# Editing a minibinder against a Holdemanella GTP pyrophosphokinase

The target was a GTP pyrophosphokinase from Holdemanella.

Target sequence: MTYKEFYGTDYDKFKKVLDSVLNTIHSSSLTCIQYTTSRIKSPESVLKKIGNDYALLHDIIGVRIICSFVDEIYEVKDWINSSFEVVQVRDYLRHPKPSGYRSLHVIIKVDGCRTSNSL

Starting binder: NNSKSMSIKFPPKNRYEPKHVEKILKFLKGKKKRRFKRLLKLMRRLTKKYGKNDPRTRAVINKMSKILIPYYEATLQQ

Computed backbone of the complex, before any changes:
Amino acid sequence: MTYKEFYGTDYDKFKKVLDSVLNTIHSSSLTCIQYTTSRIKSPESVLKKIGNDYALLHDIIGVRIICSFVDEIYEVKDWINSSFEVVQVRDYLRHPKPSGYRSLHVIIKVDGCRTSNSL
Amino acid sequence: NNSKSMSIKFPPKNRYEPKHVEKILKFLKGKKKRRFKRLLKLMRRLTKKYGKNDPRTRAVINKMSKILIPYYEATLQQ
């Protein structure tokens, strides 16, 4: 199943939101970002996680920002907080999950889409 | 729902611990796998000798991070 078949007209909306966010990130003066990668969650991954109701997911639009060092991660996080409307921060770097999973997730609100990204 | 949210994620703090290295090495193939193994050994030697914040150690960590870009792309899909 293609992205367009699964998401319908929402696919173009998600792409526009993703492009807008990436342009904002790339216009930053942050030198600590080594690489930024992104995706719209595949239909297979959505179906595996929750079935057809992707409106319930916060990570349909995902961005990963690669920094080499933890202090750089927090520098970028502070920039995100000043540049976007942040609705949730999941700081598993300081508070690891019971599984040992350690990452920082920031959920931002962008008009027209819910997205999440991890590094 | 007339608002959208987006998740921004950062790499795991423990990305070079033994269990995570095992996952990385299962993903990497050929020349990239061999180069990553060499850099990992070098990173461990430099960390022991000069510490993790020394510019020589940090340079090796940066090279390792660049090799892992495809790995971080693949794990983002999940």

All structures and binding effects described here were predicted computationally, and none was measured.

## 1. S65D and I69L

The first round edited the binder's third helix, where S65 grazed target Q34 and S68, and I69 rested on target Y35. Predicted affinity increased, and the pair became the baseline. D65 packed against target Y35 and I66, while L69 kept Y35 and reached T37. Fuller coverage of these strands may explain the gain.

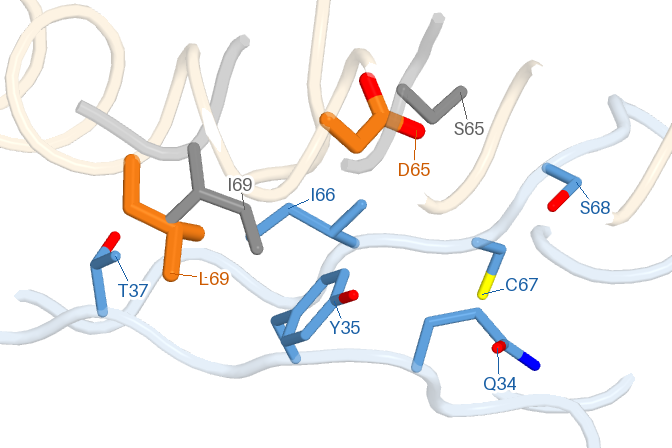
S65D and I69L near target Y35, T37 and I66, with old side chains gray, new ones orange and target residues blue. In every panel, a dashed line is a polar contact in that particular model; the text goes by what most predictions agree on, which may be fewer bonds.

## 2. S7N and P11E

In the binder's first strand, S7 made backbone hydrogen bonds with target I61 and V63, and P11 lay against target R64 and I66. The variant came out far behind in the prediction and was discarded. It could not be placed confidently, possibly because the edits disturbed strand pairing.

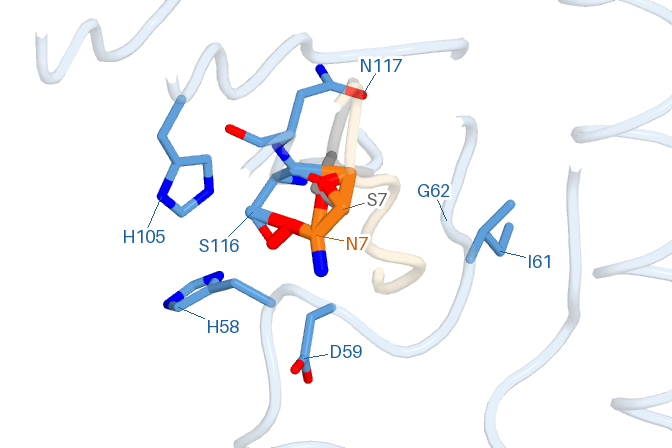
S7N near target H58, D59 and I61.

## 3. K52E and N53Q

These edits lay in a binder loop, where K52 leaned on target F69 and N53 only brushed it. Predicted affinity was essentially unchanged, so the baseline stayed. Both new side chains contacted F69, suggesting that this contact depended little on charge.

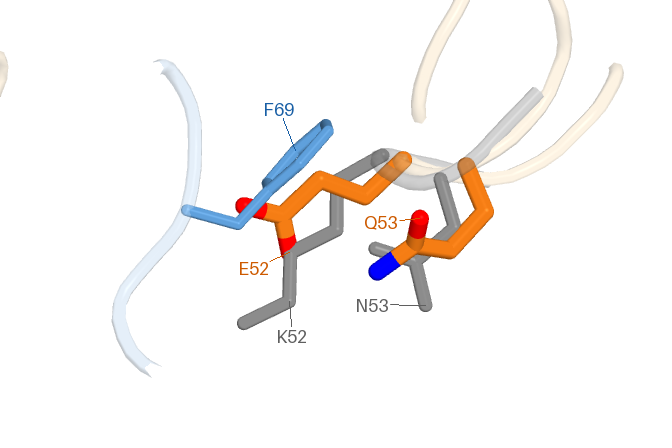
K52E and N53Q beside target F69.

## 4. F10M and Q77H

Binder F10 sat among hydrophobic target residues I65, I73, V76 and L104, while Q77, in the third helix, hydrogen-bonded to target K41, S42 and S45. Predicted affinity fell sharply, and neither edit was kept. No reliable binding mode emerged. Flexible methionine may fill the pocket less well than a ring, though histidine could also have broken the polar contacts.

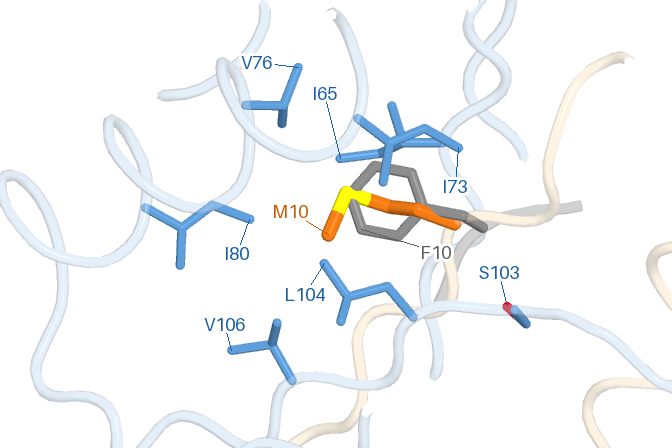
F10M among target I65, I73, V76 and L104.

## 5. S5K and M6K

On the binder strand, S5 hydrogen-bonded to target H58, and M6 nestled among target V21, I61, V63, I108 and V110. The lysines were expected to hurt badly and were dropped. The binder's placement became uncertain, plausibly because burying a charge at position 6 is costly.

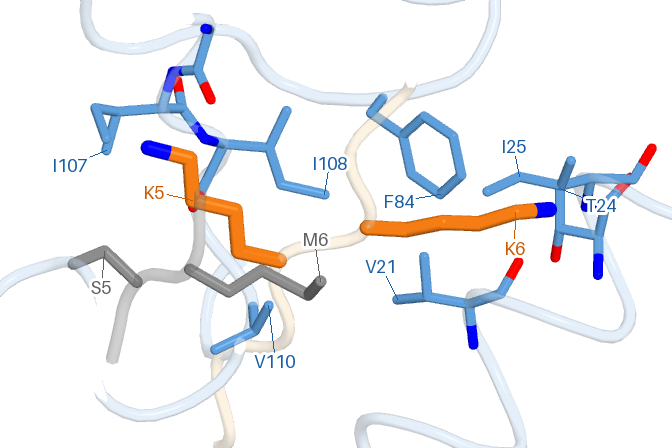
S5K and M6K laid onto the earlier design's pose, near target V21, I108 and V110.

## 6. F10L and P12F

Binder F10 occupied its hydrophobic pocket, and P12, in the following loop, touched target Y101. Predicted affinity was much lower, leaving the baseline in place. With no trustworthy complex to inspect, the cause was unclear, although leucine may have underfilled the pocket.

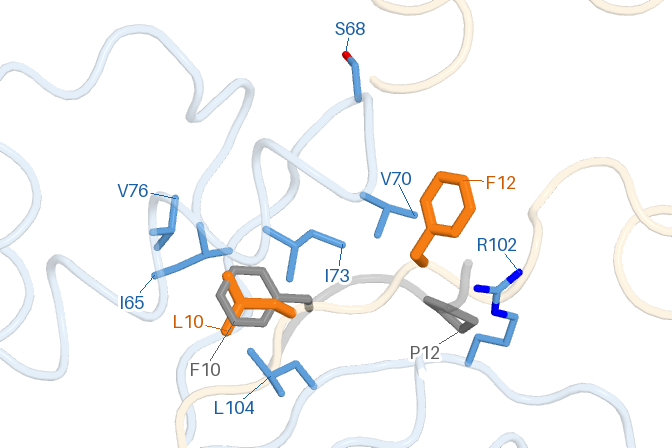
F10L and P12F near target I65, V70, I73 and R102.

## 7. L76F and Q77Y

At the end of the binder's third helix, L76 contacted target R39, G62, V63 and R64, and Q77 bonded to target K41, S42 and S45. This pair finished far behind in the prediction and was set aside. The binder shifted, with F76 extending to target T37 and S38 and Y77 bonding to the S38 backbone. The rings may have been too bulky, and the glutamine's hydrogen bonds were lost.

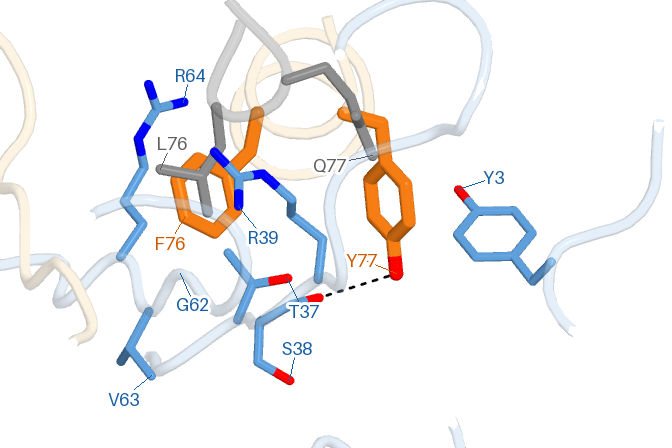
L76F and Q77Y near target T37, S38, R39 and R64.

## 8. P12W and E73K

Binder P12 rested on target Y101, while E73, in the third helix, scarcely reached target T37 and S38. Predicted affinity rose, and both edits entered the baseline. In a shifted pose, W12 spread across target S68, F69, V70, L93 and R102, and K73 lay on target Y35. Binder R58 also gained a salt bridge with target D71.

Tryptophan's broad ring probably helped by covering this partly hydrophobic surface, as did, perhaps, a new backbone hydrogen bond with R102, although E73K may share the credit.

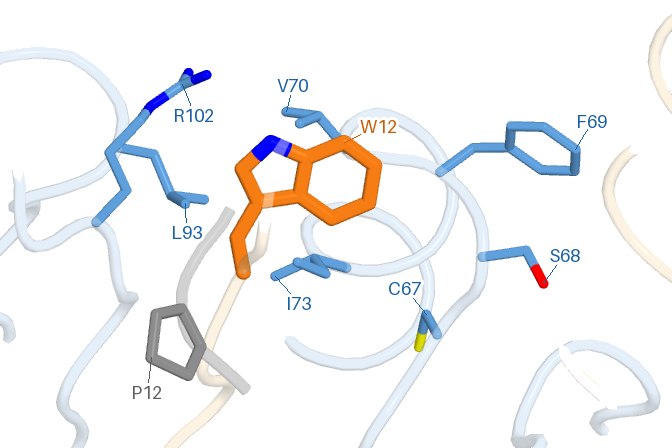
P12W near target F69, V70, L93 and R102.

## 9. M6T, W12F and Q78A

Binder M6 filled the site around target V21 and I108, W12 covered target V70 and R102, and terminal Q78 touched target R64. Predicted affinity decreased steeply, and all three edits were rejected.

The strand appeared to slip by two residues. F12 took the pocket previously held by F10, binder I8 moved onto target V21, and T6 paired with target V110. A78 only skimmed target R39. Small, polar threonine may have anchored the original alignment poorly.

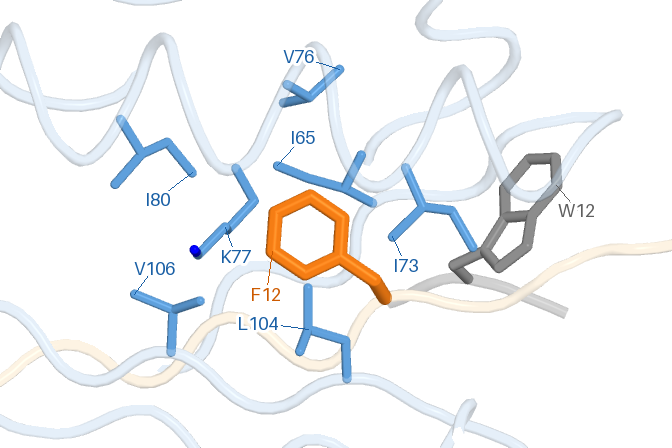
W12F among target I65, I73, V76 and L104, with the old binder laid onto the new pose.

## 10. M6I, R15P and N62R

Binder M6 lay in its hydrophobic site, while loop residue R15 and helix residue N62 both hydrogen-bonded to target S68. The variant came out ahead in the prediction and became the baseline.

I6 kept most of methionine's partners and added target V17. R62 packed on target F69 and formed a salt bridge with target E72. P15 made no lasting contact, but binder W12 now bonded to the S68 backbone. Isoleucine's preference for strands and the new charge pairing were both plausible contributors.

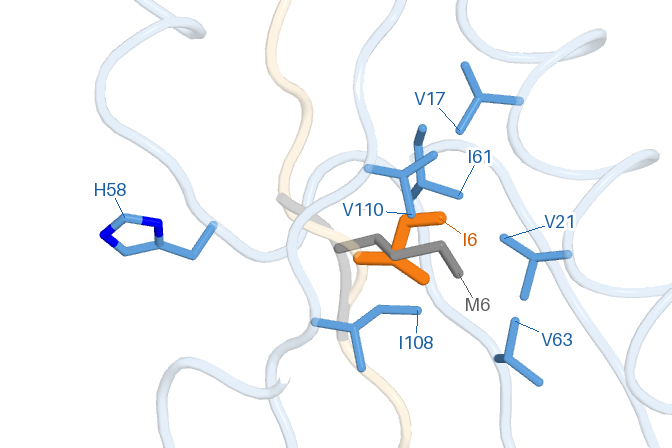
M6I among target V17, V21, I61 and I108.

## 11. I6L, R62W and Y72N

Binder I6 contacted target V17, V21 and I108, R62 paired with target E72, and Y72, in the third helix, lay on target Y35 and I66. These edits were expected to hurt considerably and were not retained. The pose moved, and although L6 stayed in the hydrophobic site, W62 turned to target R102 and N72 lost steady contact. Giving up both the salt bridge and the aromatic packing probably mattered.

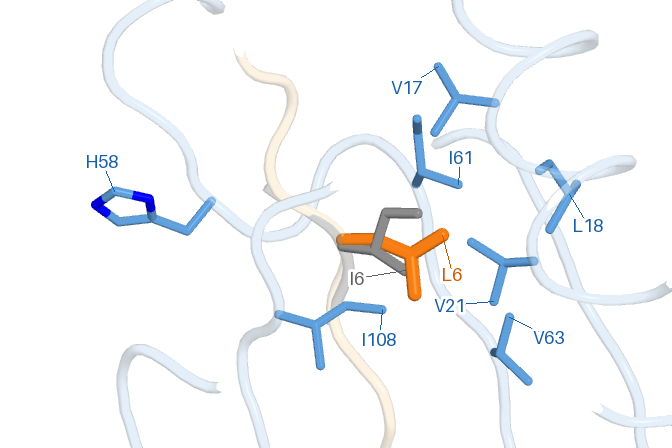
I6L among target L18, V21, I61 and I108.

## 12. R58E and K73L

In the binder's third helix, R58 lay against target F69 and paired with target D71, while K73 touched target Y35. Predicted affinity dropped markedly, so the baseline held. The complex could not be modelled with confidence. Repulsion between E58 and acidic target D71 and E72 was a likely cause, though K73L was not tested alone.

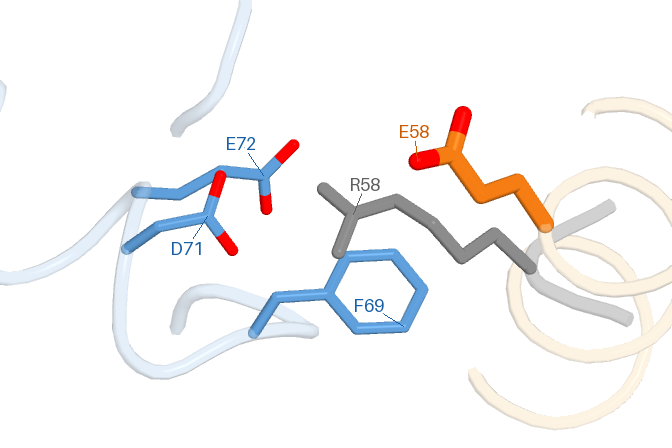
R58E laid onto the earlier design's pose, near target F69, D71 and E72.

## 13. F10I, W12K and L76W

Binder F10 reached target I80 in its pocket, W12 bonded to the target S68 backbone, and L76 packed on target Y35, T37, R64 and I66. The prediction put this variant far behind, and it was abandoned. I10 fell short of I80, K12 lost the S68 bond, and W76 exchanged Y35 and I66 for target S38 and R39. The strand stayed paired, which suggested poorer side-chain fit as the cause.

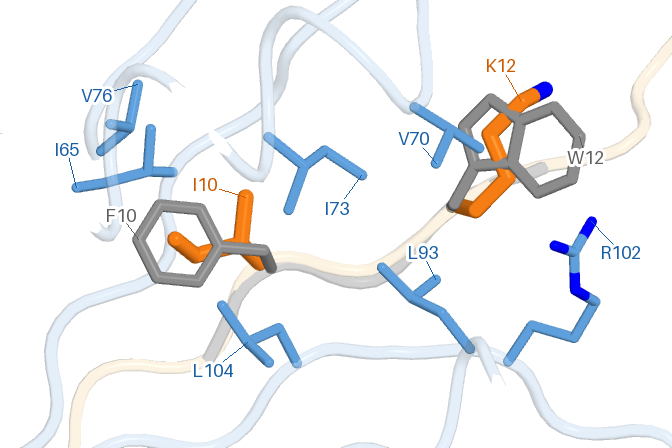
F10I and W12K near target I65, V70, I73 and R102.

## 14. F10L and D65F

Binder F10 lay between target I65, I73, V76, I80 and L104, and D65 hydrogen-bonded to target S68. Predicted affinity was lower, and the baseline was unchanged. L10 remained in the pocket but missed I80, while F65 touched S68 without a hydrogen bond. Either loss could account for the decline.

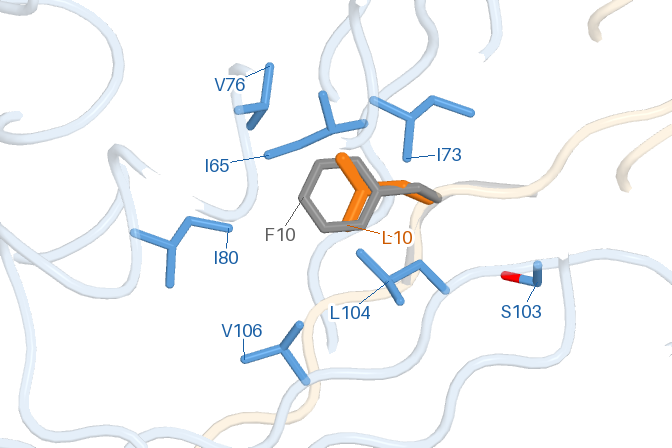
F10L among target I65, I73, I80 and L104.

## 15. R62E and L69F

Binder R62 engaged target F69 and E72, whereas L69 only grazed target Q34 and Y35. A large decrease in predicted affinity ruled the pair out. F69 of the binder packed on both Q34 and Y35, but E62 merely brushed target S68. As in round 12, acid introduced near target E72 was probably unfavorable.

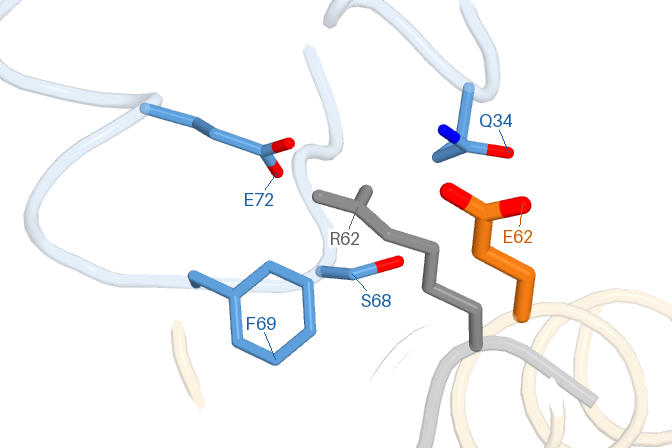
R62E near target S68, F69 and E72.

## 16. R62K and L69I

Binder R62 held its salt bridge to target E72, and L69 sat loosely beside target Y35. The edits were expected to help, and both were kept. K62 preserved the bridge and the packing on target F69, while I69, the starting residue, regained firmer contact with Y35. That packing may explain the gain, since position 62 showed no change in partners.

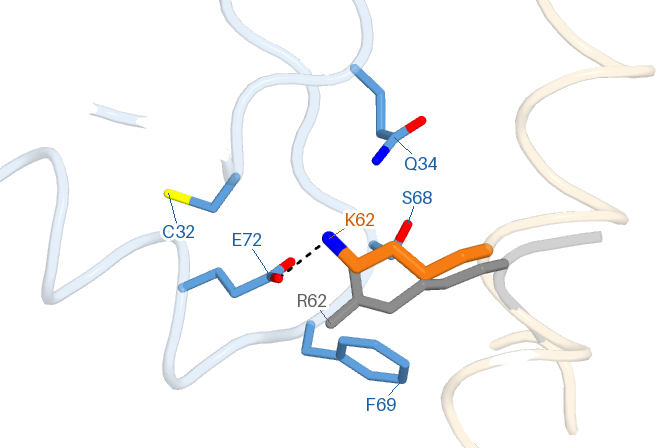
R62K near target F69 and E72.

## The final design and what the predictions favor

The round 16 design was the best overall, with a confidently modelled interface and much higher predicted affinity than the start. It carried M6I, P12W, R15P, N62K, S65D and E73K.

Final binder: NNSKSISIKFPWKNPYEPKHVEKILKFLKGKKKRRFKRLLKLMRRLTKKYGKNDPRTRAVIKKMDKILIPYYKATLQQ

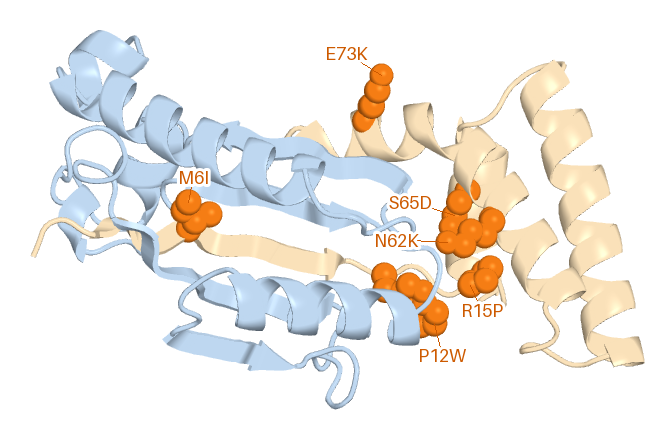
The final complex, with the target pale blue, the binder pale orange and side chains that differ from the start as orange spheres.

Because edits were always combined, preferences at single positions remain inferences. The predictions favor a binder strand that pairs with target I61 to I65 on one side and L104 to V110 on the other. It should offer hydrophobic side chains at positions 6 and 8, preferably isoleucine, then phenylalanine at 10 to reach target I80, and tryptophan at 12 over target V70 and R102.

On the third helix, they favor positive residues at 58 and 62, which pack on target F69 and pair with D71 and E72. Aspartate at 65 suits target S68, while I69, Y72, K73 and L76 cover target Y35. They disfavor polar or charged residues at 6, non-aromatic replacements at 10, acids at 58 or 62, and bulky rings at 76.